# Fitting a minibinder to ribosome-binding factor A

How does a small protein grip a surface where oily side chains lie among charges and exposed backbone? Covering the oily groups releases water, but each polar group buried along with them needs a new partner. This is the problem posed by the helices, strands and loops of our target, ribosome-binding factor A from the Parcubacteria group.

Target sequence: MKERRRERLASFIREELPDFFKQEFDVLVNVLISILHIEITESGARTDVFVSVFPDDHKEQVAKALKMRENKAAHFLRSRLRSKYAPAVRFHVR

Starting binder, 65 residues: SESYIPFNERFMPKVLEHPSAKIVRGLRAHLRHVIRLGADPEVIRALRSFYLRVRRRYRELRAAQ

The predicted pose of the binder on its target:
């Protein structure tokens, strides 16, 4: 995959993932999840999403919840991209 | 729809209505943490903007007593 295409895909994912977080974490009224950056493999098969969580005492709770939802996130992004294939999504909480 | 930090919209209104000193300090520390991690400039900008809004509101409330 060409680098410009990867950059556009990363920008698209950054723009769309907040809706996924809002959908999945609507009841967490006191938690801020920040997307630090997104890395897409050269093949485009995997998207690594690096996030931080505020306040810190919710960090482990959110990390577990995101891990359980990696496949759901991939399907969410496939739906928004109108793509036959879902990229694998991996969340990394820093 | 902003292209920055994913927000629980319920978090923003509550924090801006009656921010505590603890929340202001916590957000400042979180902003420094995000900068140290090398987050994208647009993420840092959005978080800084939010922190400054919360801090301004806190200062206004304290001044009004």

All structures and outcomes here come from computation, with none measured at the bench. Each variant is made from and compared with the reference, the best design so far. Target residues are labelled as such, and all others are the binder's.

## The N-terminal loop and the helical contacts

Q: E9 forms a salt bridge with target K22, H30 hydrogen-bonds to target S52 and lies against target F54, and H33 bonds to the backbone of target R94. What do E9->Q, H30->Q and H33->Q do?

A: The variant ranks lower, and the binder cannot be placed reliably. Glutamine can hydrogen-bond, but perhaps cannot replace the charge or the rings.

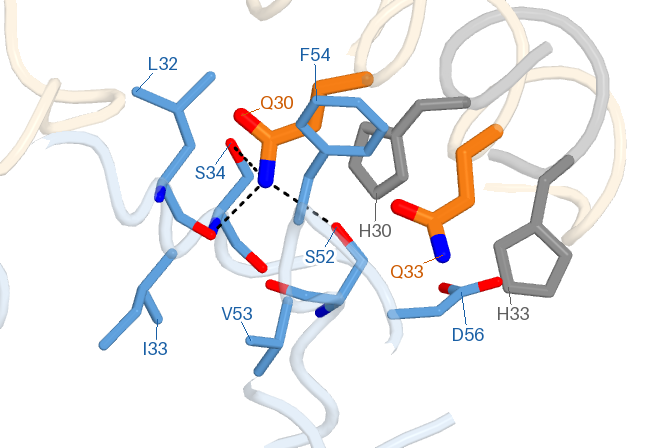
H30->Q and H33->Q near target S52 and F54, with old side chains gray, new ones orange and target residues blue. Here and below, any dashes link polar atoms that lie close in one sampled model; the text follows the consensus of the predictions, so the two can differ.

Q: P6 rests on target P18 and F21, and L27 on target F54. How do P6->R and L27->D fare?

A: The predicted effect is negative. The binder shifts, R6 pairs with target D19, and D27 has no lasting partner. A carboxylate probably suits the aromatic surface poorly.

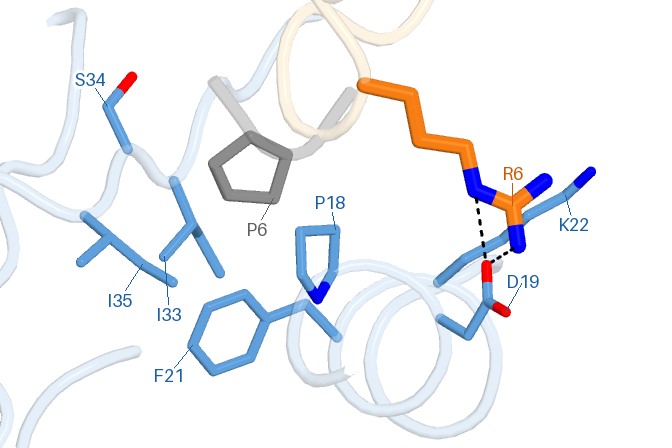
P6->R beside target P18, D19 and F21.

Q: Next to that proline, F7 has no stable contact. What about P6->L with F7->I?

A: This ranks higher and becomes the reference. L6 only grazes the target, while I7 settles against target F21 and I33. Isoleucine may fit this oily patch better, or losing proline may free the loop to reach it.

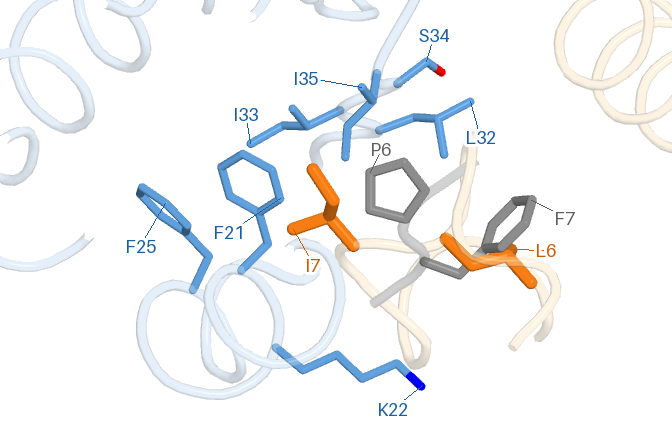
P6->L and F7->I near target F21, K22 and I33.

Q: S3 skims target R14 and P18, while R10, in helix 1, pairs with target D26 and leans on target V29. Suppose we make S3->L and R10->S?

A: The swaps are expected to hurt. L3 gains nothing and S10 reaches neither partner, so the lost salt bridge and packing are plausible causes.

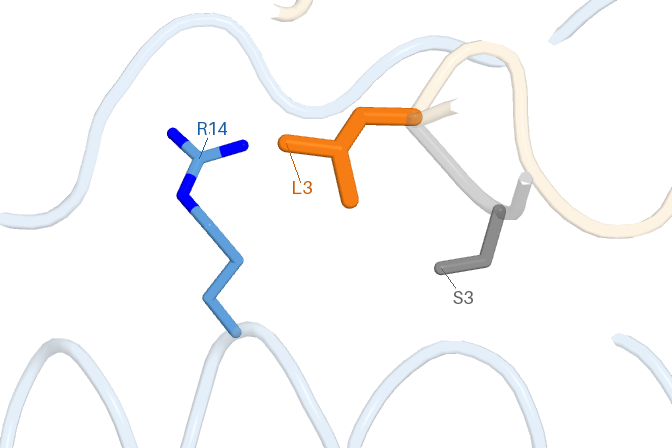
S3->L near target R14, with the old binder laid onto the new pose.

Q: I7 sits on target F21 and I33, and L47, in helix 3, brushes target L32. What follows from I7->L and L47->E?

A: The variant ranks far lower. L7 still covers its patch and E47 bonds to target S34, but H30 loses its bond to target S52. A charge beside the oily strand is the likelier cost.

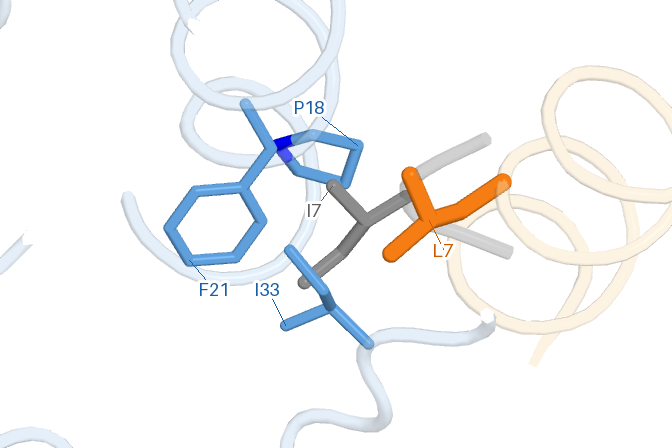
I7->L against target P18, F21 and I33, with the old binder laid onto the new pose.

Q: N8 bonds to the backbone of target L28 and V31 and touches target V29, while F50 grazes target L32. Where do N8->V and F50->Y rank?

A: They rank lower. V8 meets target L32, and Y50 holds no contact. The new packing may not repay the lost hydrogen bonds.

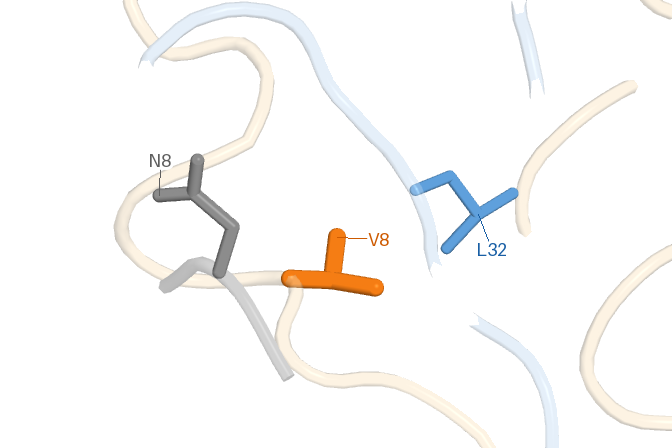
N8->V beside target L32, with the old binder laid onto the new pose.

## Around helix 2 and the target's strands

Q: G26 just reaches target F54, H30 engages target S52 and F54, and V43, in helix 3, lies on target L36. What happens with G26->V, H30->I and V43->M?

A: The predicted effect is strongly negative, and no trustworthy placement emerges. Crowding or the loss of histidine's hydrogen bond could be responsible.

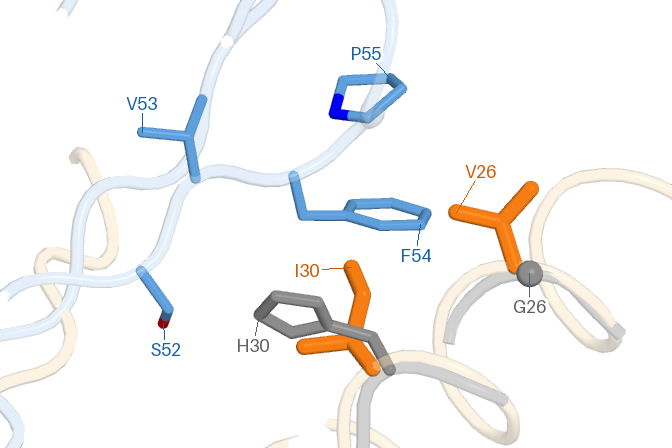
H30->I and G26->V near target S52 and F54, with the variant laid onto the earlier pose.

Q: L27 touches target F54, and A39 target L36. In the loop after helix 2, D40 pairs with target R14, bonds backbone to backbone with target L36 and touches target H37. What of L27->I, A39->V and D40->Y?

A: Together they are expected to hurt. I27 and V39 keep their partners, and Y40 spreads over target R14, L36 and H37, bonding to target R14 and I38. This may not make up for the lost salt bridge and backbone pairing.

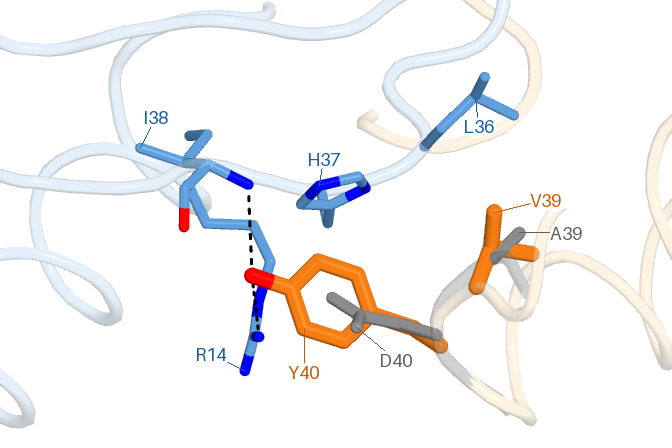
D40->Y and A39->V among target R14, L36, H37 and I38.

Q: Y4 lightly touches target R14 and I33 to I35, H30 holds target S52 and F54, and A39 meets target L36. How do Y4->F, H30->Y and A39->G compare?

A: The ranking is about level, so the reference stays. Y30 keeps histidine's partners and adds a bond to target S34, F4 reaches target P18 and I35, and G39 nearly loses contact. Gains and losses may cancel.

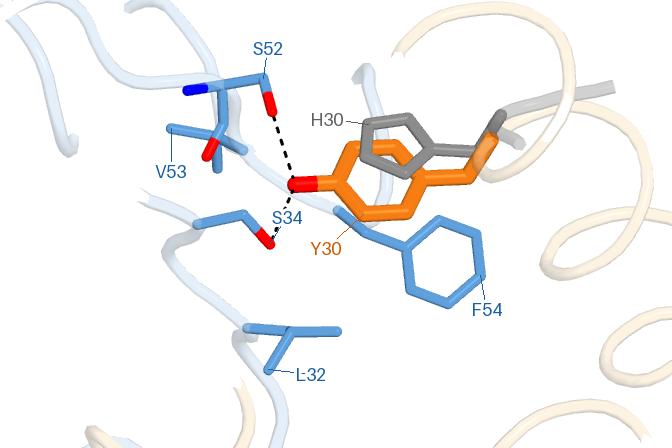
H30->Y against target S34, S52 and F54.

Q: K14, in helix 1, bonds to target N30, and L37, in helix 2, lies along target R94. What comes of K14->V and L37->K?

A: The variant ranks lower. V14 loses the bond, and K37 stays against target R94, where like charges may repel.

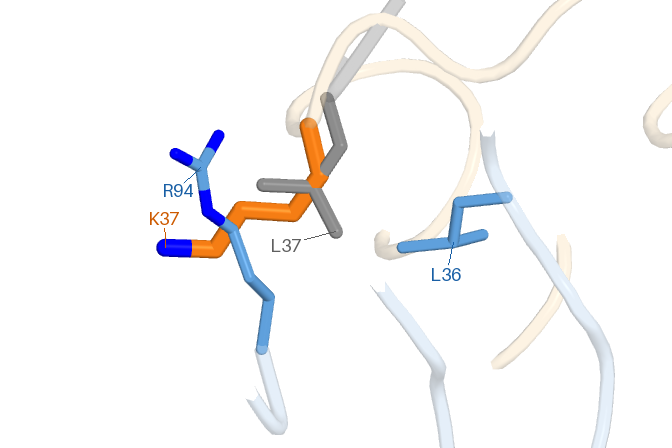
L37->K near target L36 and R94.

## The loop beside the strand, and the neighbouring helices

Q: S3 skims target R14 and P18, I5 skims target L32 to S34, and I7 covers target F21 and I33. What if we make S3->A, I5->A and I7->T?

A: The predicted effect is neutral, and the swaps are not kept. The alanines make only light contact, while T7 bonds to the backbone of target I33, possibly offsetting its lost packing.

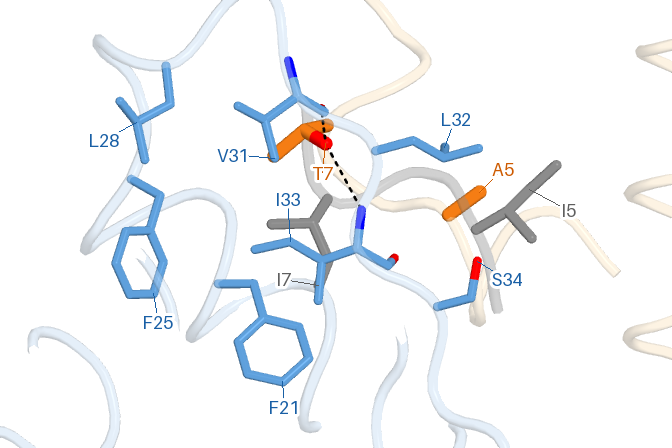
I7->T and I5->A near target F21, L32 and I33.

Q: Y4 and I5 both brush the strand around target I33, and V15 has no partner. How about Y4->K, I5->Y and V15->L?

A: These are expected to help, and all enter the reference. K4 forms a salt bridge with target E15, though Y5 touches lightly and L15 stays free. I7 adds target P18 and I35, and M12 meets target L32. Both charge pairing and fuller packing may contribute.

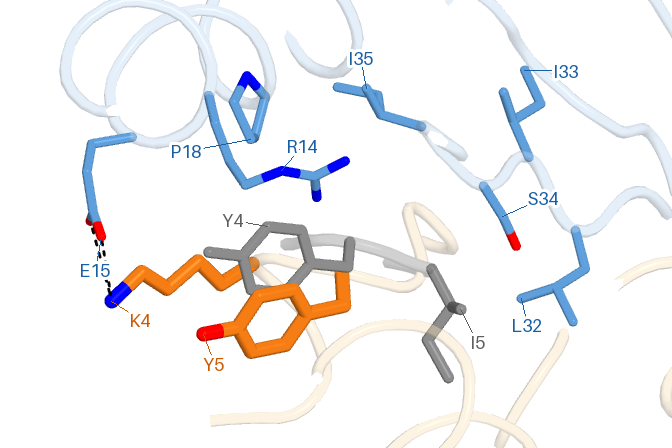
I5->Y and Y4->K near target R14, E15 and I35.

Q: L6 grazes target L32 to S34, and L37 rests on target R94. What do L6->Q and L37->Y bring?

A: The pair ranks lower. Y37 adds target L36 and H37, Q6 remains marginal, and I7 slips off target P18. The contacts offer no clear explanation.

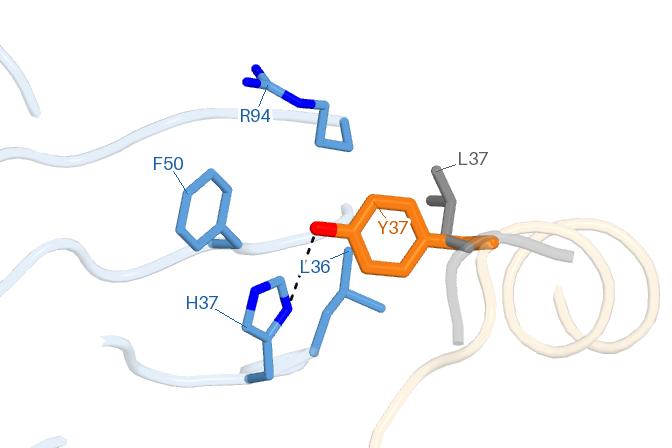
L37->Y among target L36, H37 and R94.

Q: V34, in helix 2, presses on target L36, which V43 now only brushes. What is the effect of V34->T and V43->I?

A: They are expected to hurt greatly. T34 still meets target L36, but I43 leaves it, H30 loses its bond to target S52, and D40 leaves target H37. A hydroxyl in an oily contact, or extra bulk nearby, may unsettle this face.

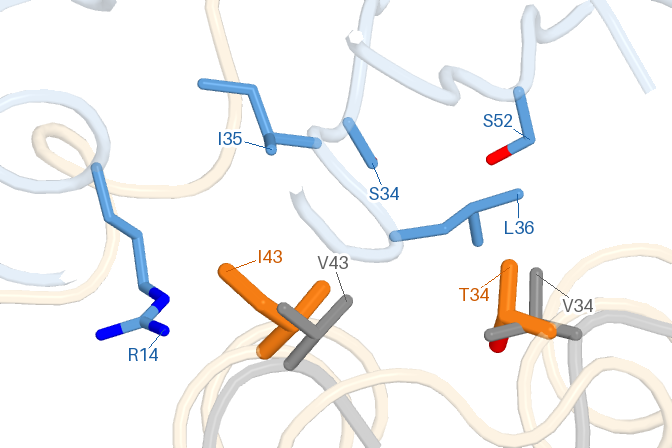
V43->I and V34->T near target S34, L36 and S52.

Q: In helix 1, P13 has no partner and K14 now only skims target V29 and N30. Where do P13->R and K14->R lead?

A: The variant ranks higher and becomes the reference. Binder R14 bonds to target N30, while R13 stays free. Arginine's reach may help, and removing proline may steady the helix.

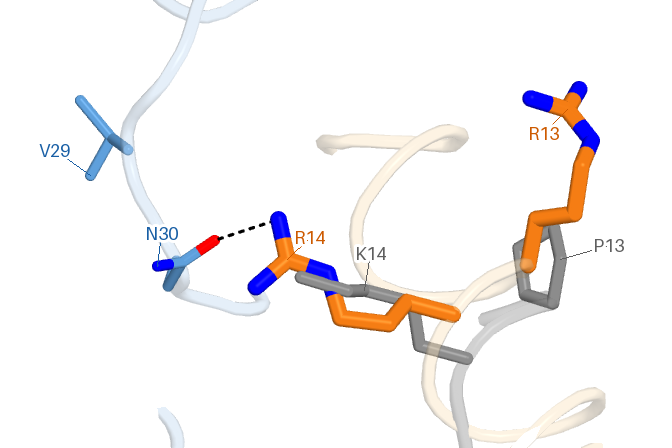
K14->R and P13->R beside target V29 and N30.

Q: N8 bonds to the backbone of target V31, and V34 sits on target L36. What about N8->Y with V34->S?

A: This ranks far lower. Y8 trades the bond for packing against target F25 and V31, and S34 scarcely reaches target L36. Both polar swaps at position 34 accompany large drops, which suggests that valine matters, though neither is tested alone.

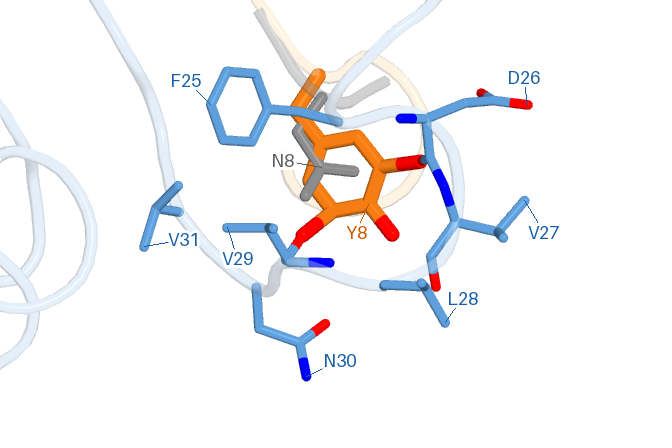
N8->Y near target F25 and V31.

Q: Y5 lightly touches target E15 and I33 to I35, and L27 lies on target F54. How do Y5->H and L27->Q fare?

A: Little change is predicted, and the reference stands. H5 still skims the strand and Q27 keeps target F54, so a neutral polar side chain seems tolerable at 27.

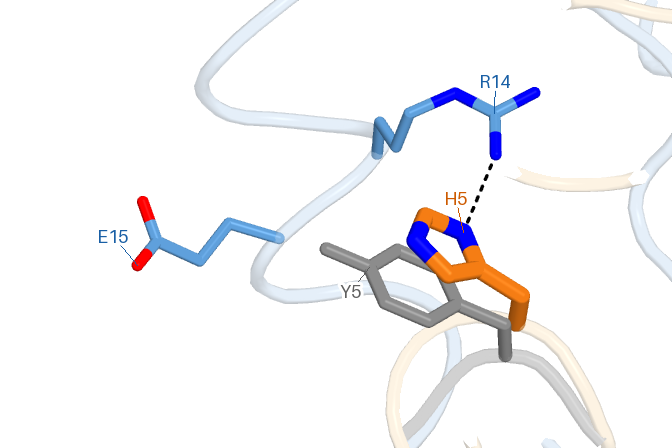
Y5->H near target R14 and E15.

Q: N8 and H33 bond to the backbones of target V31 and R94 respectively, and A39 touches target L36. What happens with N8->G, H33->Y and A39->V?

A: The predicted effect is positive, and all three are kept. Y33 retains its bond and also lies against target R94, while V39 stays on target L36. G8 loses its bond, as does D40 with target L36. Tyrosine's packing or glycine's flexibility may outweigh those losses.

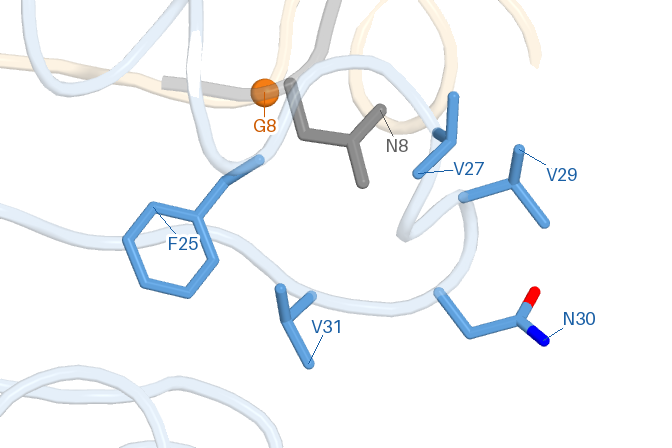
N8->G near target V29, N30 and V31.

## The whole interface

This last variant is the best overall and ranks far higher than the start.

Final binder: SESKYLIGERFMRRLLEHPSAKIVRGLRAHLRYVIRLGVDPEVIRALRSFYLRVRRRYRELRAAQ

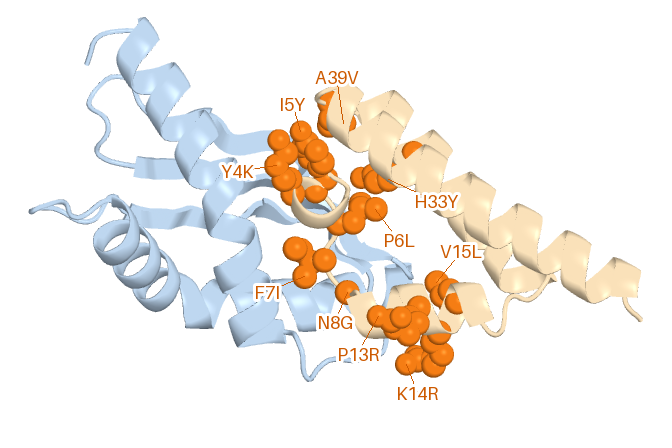
The final complex, with the target pale blue, the binder pale orange and side chains changed from the start as orange spheres.

The predictions favor an N-terminal loop that pairs with the target's strand, with the backbones of Y5 and I7 bonding to target I35 and I33. Isoleucine at 7 also covers target P18 and F21, although threonine appears tolerable. Around this, the favored pattern places lysine at 4 for target E15, arginine at 14 for target N30, and hydrophobic L6, F11, M12 and F50 around target L32.

Along helix 2, they favor a hydrogen-bonding ring at 30 for target S52 and F54, an uncharged side chain at 27 for target F54, and tyrosine at 33 with leucine at 37 for target R94. Compact valines at 34, 39 and 43 surround target L36.

Because swaps always come in groups, the cautions are inferences. The predictions argue against acids at 27 and 47, polar groups at 34, lysine at 37, extra bulk at 43 and losing the ring at 30.